Interviewer: The target is the uncharacterized 18.7 kDa protein in the ribosomal RNA operon of Thermofilum pendens.

Target sequence: MGEGREGYEILLDCFLKALPSEVVAGAVKRGSVVYFRVVHGKAVLMSRKIAVVGRVQGVVHGDKFTDIVLGDGNGTVTVRFWSEKKGLLEDKGLAEGSTAKVLGVLRESREGTVYVTPIAVQSVPDGYLEEFTARIREDRDFLATFIEKQRSTVDAEEAKPPIGRDFSEKR

Starting minibinder: MTTEEKFQMKKKMFYDYLKKMAKQNINPLKKVSKSKQTKKEIKKVTRFMRKVLKRVEKIKSLAELQDQLQNAWY

Structure prediction before any mutation:
């Protein structure tokens, strides 16, 4: 579907907003690191950090970690709370049916399952998911437009006869 | 407008938008709980985003801005 090399890849160190159904599908490994990757217009947006909002569909207590499954009606993502992260759940009021916002980092289990390692967690009002979805589009529109305009400017500068300017020297 | 003025405007636009993204991640935390644990979470998220914003502040040219977006952000 998306073809060729007409797009721009943006690698961010920000919490990219995503829906639960997008996270596993967009998980890409580069070396030992798992990134969230999403195509938006001519841009490919990537980050190891995400912000995700979803309905808690299940809580699974284990010996070494507790899993919370977040859903958006189209798919799910697992948020894994290892023992040292247990404090993130205290006094948050998260239960099946709650709506949660999680900021975290993507990881892959030994079995190959992609999950989120949480940095921050909170319960949010149920209507927040619709607002968050609108903010996803807003962010992706801005980032894609911004990088497209930057690439066009650089391409125009490179087309000029070289007069003491070298794009590669500014790395 | 000069090339330097255009660069500074684009850099500010990018910086301001990243700051907006950071606030959207932090603001719900502030509204839900003022517990010691939530304050630790806010501090950690803020520190991550402050590092990102500092890296943007250090960018000196349009070419560097493009490189930072593709090559140097991790």
């Amino acid at each position: 579907m998306g073809e060729g090399r007409e797009g721009y890849e943006i690698l961010l160190d920000c919490f990219l907003k995503a829906l639960p159904s997008e996270v596993v599908a967009g998980a890409v490994k580069r070396g030992s690191v798992v990134y969230f990757r999403v195509v938006h217009g001519k841009a490919v947006l990537m980050s190891r950090k995400i912000a995700v909002v979803g309905r808690v569909q299940g809580v699974v207590h284990g010996d070494k970690f507790t899993d919370i499954v977040l859903g958006d009606g189209n798919g799910t993502v697992t948020v894994r709370f290892w023992s040292e992260k247990k404090g993130l759940l205290e006094d948050k009021g998260l239960a099946e049916g709650s709506t949660a916002k999680v900021l975290g980092v993507l990881r892959e289990s030994r079995e190959g399952t992609v999950y989120v390692t949480p940095i921050a967690v909170q319960s949010v009002p149920d209507g927040y998911l619709e607002e968050f979805t609108a903010r996803i589009r807003e962010d992706r529109d801005f980032l894609a437009t911004f990088i497209e305009k930057q690439r066009s400017t650089v391409d125009a500068e490179e087309a000029k006869p070289p007069i003491g300017r070298d794009f590669s020297e500014k790395r | 407008m000069t090339t330097e003025e255009k660069f500074q405007m684009k850099k500010k636009m990018f910086y301001d938008y990243l700051k907006k993204m950071a606030k959207q991640n932090i603001n719900p935390l502030k509204k839900v709980s003022k517990s010691k644990q939530t304050k630790k979470e806010i501090k950690k998220v803020t520190r991550f985003m402050r590092k990102v914003l500092k890296r943007v502040e250090k960018i000196k040219s349009l070419a560097e801005l493009q490189d930072q977006l593709q090559n140097a952000w991790y």

Designer: Every structure and outcome we discuss is computed, not measured.

Interviewer: What happens with L18V, in the binder's first helix?

Designer: Leu18 only grazes target Cys14. The variant probably underperforms the starting design in silico, so the start remains the parent sequence. Valine meets target Phe142, with the binder in a different pose. Its branching near the backbone may suit the helix less well.

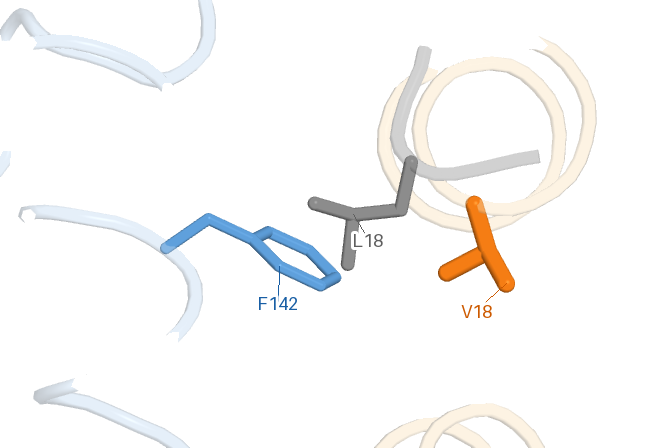
L18V near target Phe142, with the old binder overlaid on the new pose, the old side chain gray, the new one orange and target residues blue. Here and below, any dashes link polar atoms that lie close in one sampled model; the discussion ignores those that don't recur across predictions.

Interviewer: And P28D, further along that helix?

Designer: Pro28 rests against target Tyr128. This substitution underperforms by a wide margin in silico and is dropped. Aspartate forms a salt bridge with target Lys101 and touches Leu103, but the binder shifts, and its Tyr17 loses a hydrogen bond to target Asp139. In this sequence, the new charge pair may not repay the losses elsewhere.

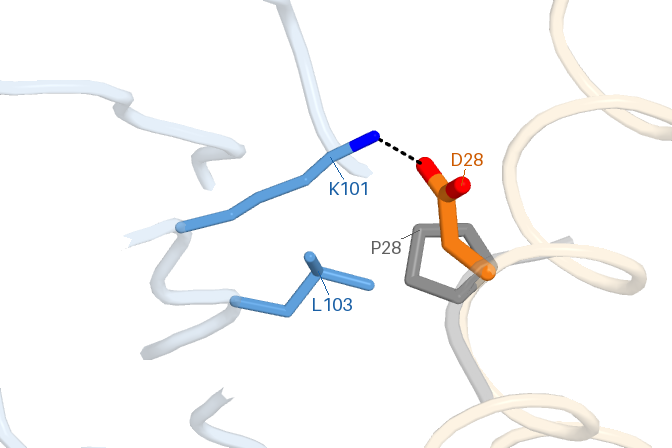
P28D with target Lys101 and Leu103, the old binder overlaid on the new pose.

Interviewer: What does V45F do in the second helix?

Designer: Val45 sits against target Leu103. In silico, phenylalanine greatly underperforms the parent sequence, and no reliable pose emerges. The ring is plausibly too large for a space that accommodates valine.

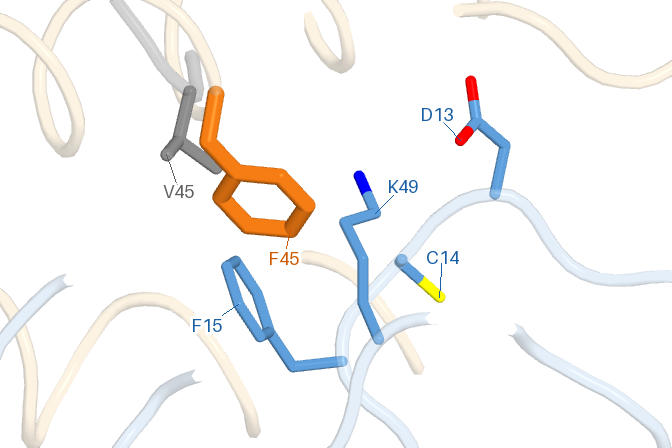
V45F with target Asp13, Cys14, Phe15 and Lys49, the old binder overlaid on the new pose.

Interviewer: How about Q66L, in the third helix?

Designer: Gln66 lies against target Arg151 and Val154. Leucine outperforms it in silico and joins the parent sequence. It keeps both contacts and adds target Ile147 and Gln150, while binder Leu62 also settles against that helix. A nonpolar side chain probably fits better between the target's isoleucine and valine than a polar amide does.

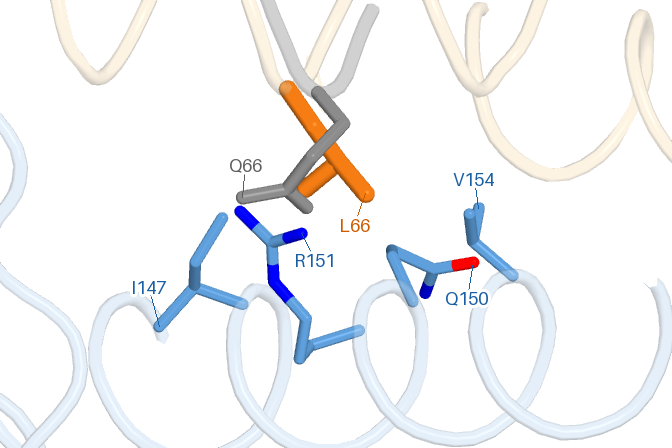
Q66L with target Ile147, Gln150, Arg151 and Val154.

Interviewer: What about Y74V, at the binder's tail?

Designer: Tyr74 hydrogen-bonds to target Tyr35 in the parent sequence. The variant underperforms severely in silico and cannot be placed with confidence. Valine has neither the hydroxyl nor the reach of tyrosine, so the tail may lose an anchor.

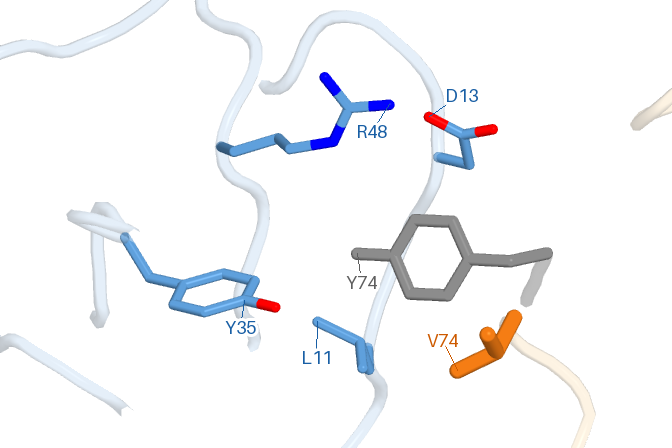
Y74V with target Leu11, Asp13, Tyr35 and Arg48.

Interviewer: How does F48L fare in the second helix?

Designer: Phe48 contacts target Phe15, Lys49 and Ile119. Leucine slightly outperforms it in silico and is carried forward. It still touches target Phe15 and Lys49, and binder Lys44 no longer sits close to target Lys85. Easing that repulsion between positive charges could explain the small gain.

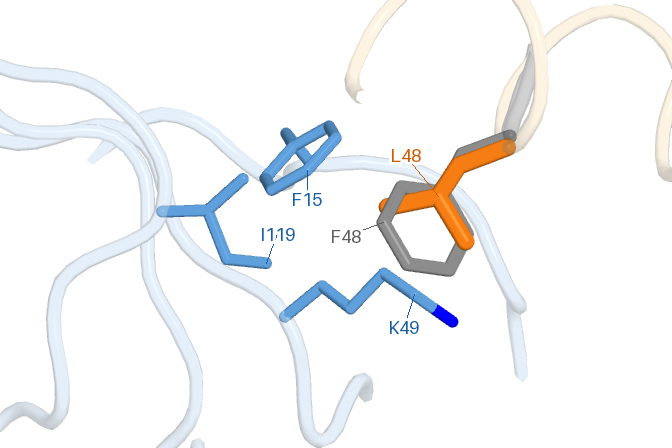
F48L with target Phe15, Lys49 and Ile119.

Interviewer: What does P28D do on the Q66L/F48L background?

Designer: Here Pro28 makes a backbone hydrogen bond to target Gln122. The variant outperforms the parent sequence slightly in silico, and the substitution is kept. Aspartate retains that bond, forms salt bridges with target Lys101 and Arg135, and hydrogen-bonds to target Tyr128. The same substitution did much worse earlier, so its value seems to depend on how the rest of the binder seats it between those positive residues.

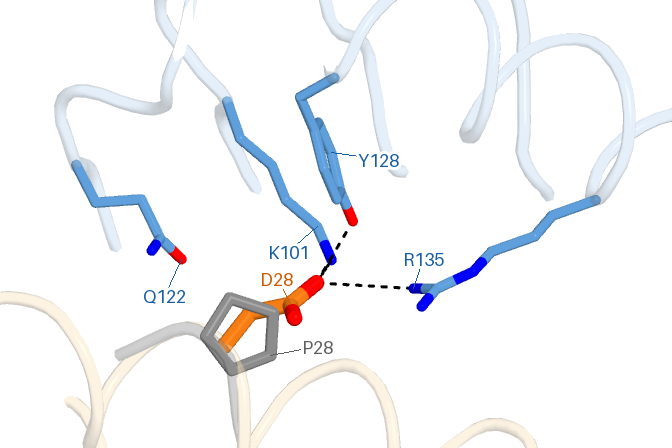
P28D with target Lys101, Gln122, Tyr128 and Arg135.

Interviewer: And L18A, at a position tried before?

Designer: Leu18 still only brushes target Cys14. Alanine underperforms in silico. Its own contact is just as marginal, but binder Met13 loses target Phe142 and Phe146. Taken with the valine trial, this suggests that leucine's bulk supports the binder's own packing and helps position the first helix.

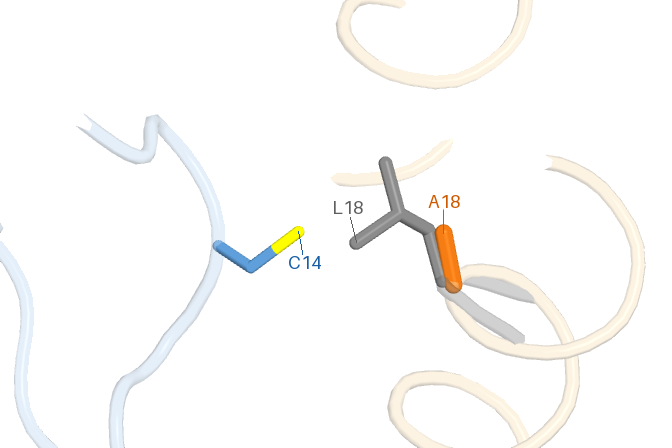
L18A with target Cys14.

Interviewer: What comes of V32Y, late in the first helix?

Designer: Val32 touches target Gln122. The two versions perform about equally in silico, so valine stays. Tyrosine reaches target Val124 and Pro125, while some second-helix contacts disappear. The gains and losses may simply cancel.

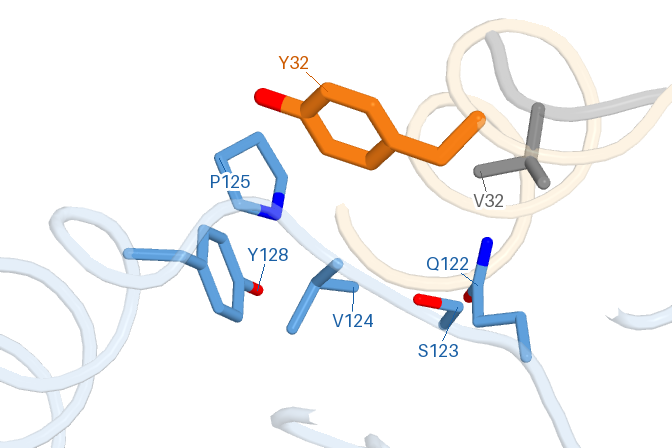
V32Y with target Gln122, Ser123, Val124, Pro125 and Tyr128.

Interviewer: And A22Y, in the same helix?

Designer: Ala22 has no consistent contact with the target. In silico, this trial underperforms the parent sequence. Tyrosine reaches target Cys14, but the binder moves, losing hydrogen bonds from its Tyr17 to target Asp139 and its Asn25 to target Lys101. Making room for the ring probably displaces more useful interactions.

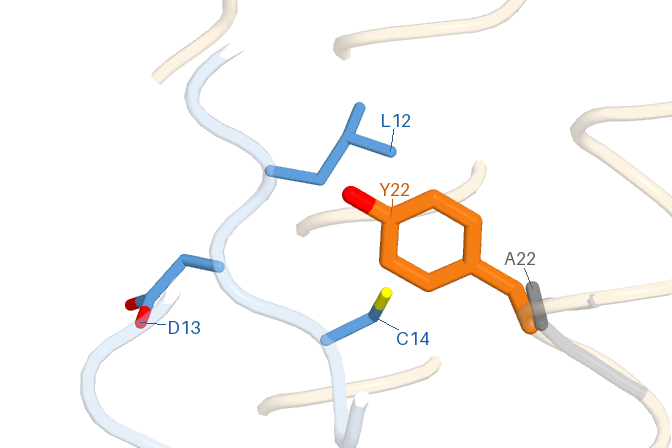
A22Y with target Leu12, Asp13 and Cys14, the old binder overlaid on the new pose.

Interviewer: What about V52A, in the second helix?

Designer: Val52 leans on target Asp13. Alanine comes out roughly level in silico and is not adopted. It touches the same residue, which suggests that valine's extra methyl groups add little here.

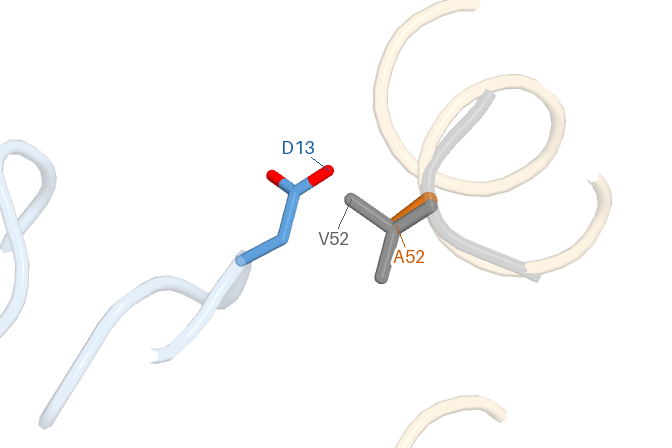
V52A with target Asp13.

Interviewer: How does Y17W do in the first helix?

Designer: Tyr17 lies against target Asp139 and Phe142, hydrogen-bonding to both the side chain and backbone of that aspartate. Tryptophan underperforms it in silico. The larger ring contacts target Phe142 and Leu143 and keeps the backbone bond, but the side-chain bond goes and the pose shifts. Tyrosine's hydroxyl, able to both donate and accept, seems better matched to this partly polar site.

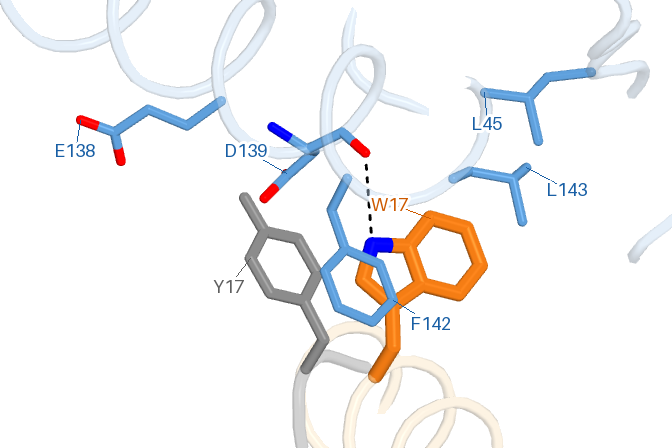
Y17W with target Leu45, Glu138, Asp139, Phe142 and Leu143.

Interviewer: Back in the third helix, what happens with L66E?

Designer: Leu66 nestles among target Ile147, Gln150, Arg151 and Val154. Glutamate underperforms heavily in silico, leaving no trustworthy pose. It might have paired with the arginine, but burying a charge in this patch is probably too costly. That fits leucine's advantage over glutamine as well.

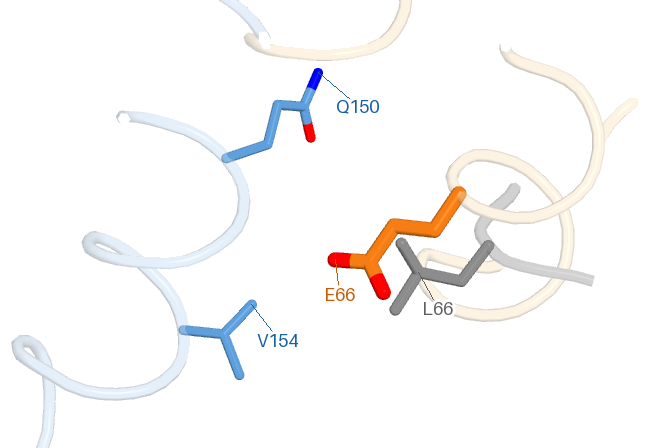
L66E with target Gln150 and Val154, the old binder overlaid on the new pose.

Interviewer: And N25K, in the first helix?

Designer: Asn25 hydrogen-bonds to target Lys101 and touches Leu103. The parent sequence far outperforms this variant in silico. The binder adopts another pose, in which the new lysine finds no stable partner. A longer, positive side chain is probably repelled by target Lys101.

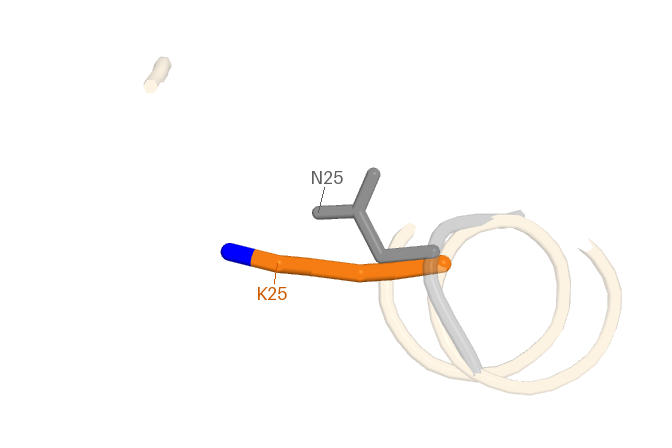
N25K with the old binder overlaid on the new pose and no target residue near enough to draw.

Interviewer: What does K10I do, earlier in that helix?

Designer: Lys10 rests on target Gln150. Performance is essentially unchanged in silico, and lysine stays. Isoleucine keeps that contact and adds target Phe146, while hydrogen bonds elsewhere come and go. The position appears to tolerate either a charged or a nonpolar side chain.

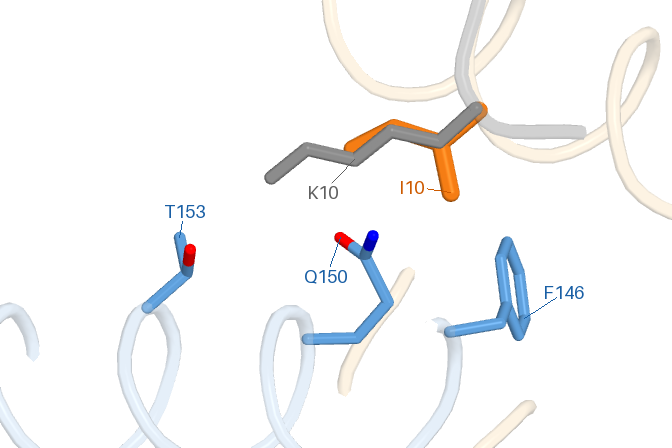
K10I with target Phe146, Gln150 and Thr153.

Interviewer: How about W73L, in the tail?

Designer: Trp73 lies across target Leu11, Leu12 and Asp13 and hydrogen-bonds to the backbone of that Leu11. With leucine, the design underperforms drastically in silico, and its placement is uncertain. Leucine offers less surface and no side-chain hydrogen bond donor, and either loss could matter.

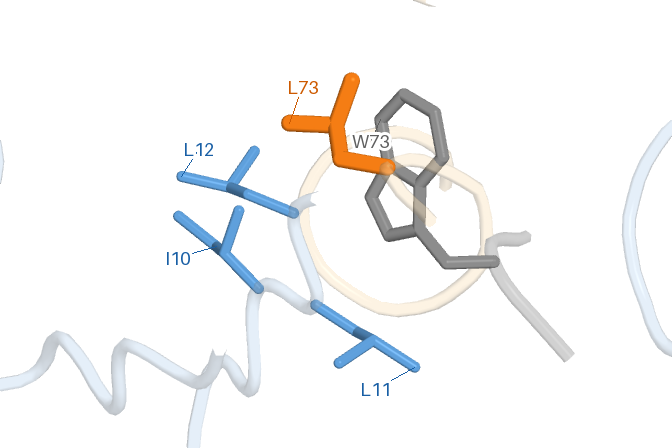
W73L with target Ile10, Leu11 and Leu12, the old binder overlaid on the new pose.

Interviewer: What is the effect of M21L, in the first helix?

Designer: Met21 touches target Cys14 and Asp139. Leucine underperforms it by a large margin in silico. It only skims target Leu12, Cys14, Phe15 and Lys17, the pose shifts, and binder Tyr17 loses both bonds to target Asp139. Methionine's flexible, unbranched chain may fit where a branched one of similar size cannot.

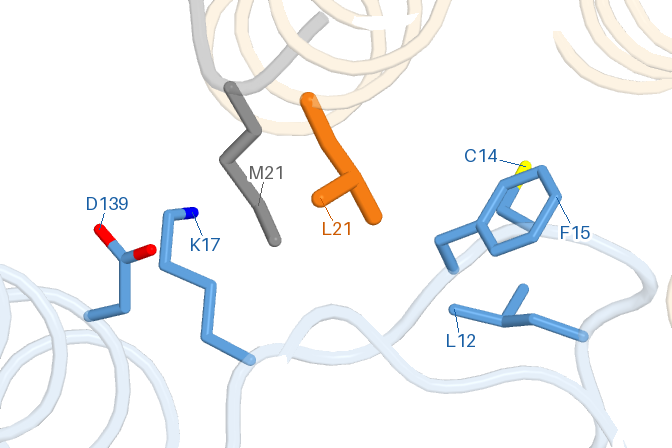
M21L with target Leu12, Cys14, Phe15, Lys17 and Asp139.

Interviewer: And Q24Y, a turn further along?

Designer: Gln24 hydrogen-bonds to target Lys17. In silico, tyrosine greatly underperforms, and there is no dependable pose whose contacts could explain why. A rigid ring may be too bulky for this polar site.

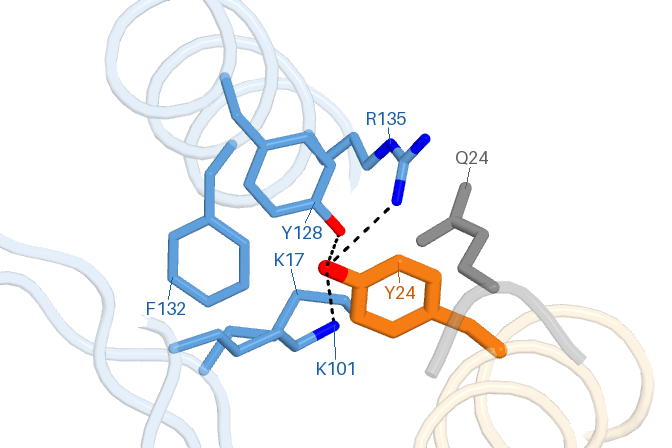
Q24Y with target Lys17, Lys101, Tyr128, Phe132 and Arg135.

Interviewer: Which design ranks highest overall?

Designer: P28D/F48L/Q66L, which far outperforms the starting design in silico and has a confidently predicted interface.

Final sequence: MTTEEKFQMKKKMFYDYLKKMAKQNINDLKKVSKSKQTKKEIKKVTRLMRKVLKRVEKIKSLAELLDQLQNAWY

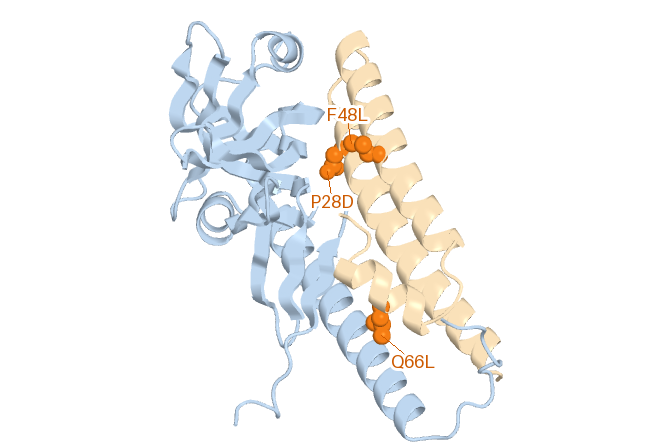
The whole final complex, with the target pale blue, the binder pale orange and the P28D/F48L/Q66L side chains as orange spheres.

Interviewer: So what does this target want from a binder?

Designer: The predictions favor leucine at binder position 66, against target Ile147 and Val154, and an aromatic tail, with Trp73 and Tyr74 around target Leu11 and Tyr35. In the binder's second helix, they favor moderate nonpolar side chains: Val45 against target Leu103 and, by a small margin, Leu48 beside target Lys49.

Along the first helix, they favor Tyr17 bonding to target Asp139, flexible Met21 at target Cys14, and the amides Gln24 and Asn25 facing target Lys17 and Lys101. Binder Asp28 can pair with target Lys101 and Arg135, though its slight benefit appears only with Q66L/F48L present. Binder positions 10, 32 and 52 tolerate the substitutions tried.

For predicted binding, the changes to avoid in the binder are large rings at 22, 24 and 45, tryptophan at 17, leucine at 21, positive charge at 25, negative charge at 66, and smaller aliphatic replacements for the tail aromatics. Shortening Leu18 also looks unfavorable, even though it hardly meets the target.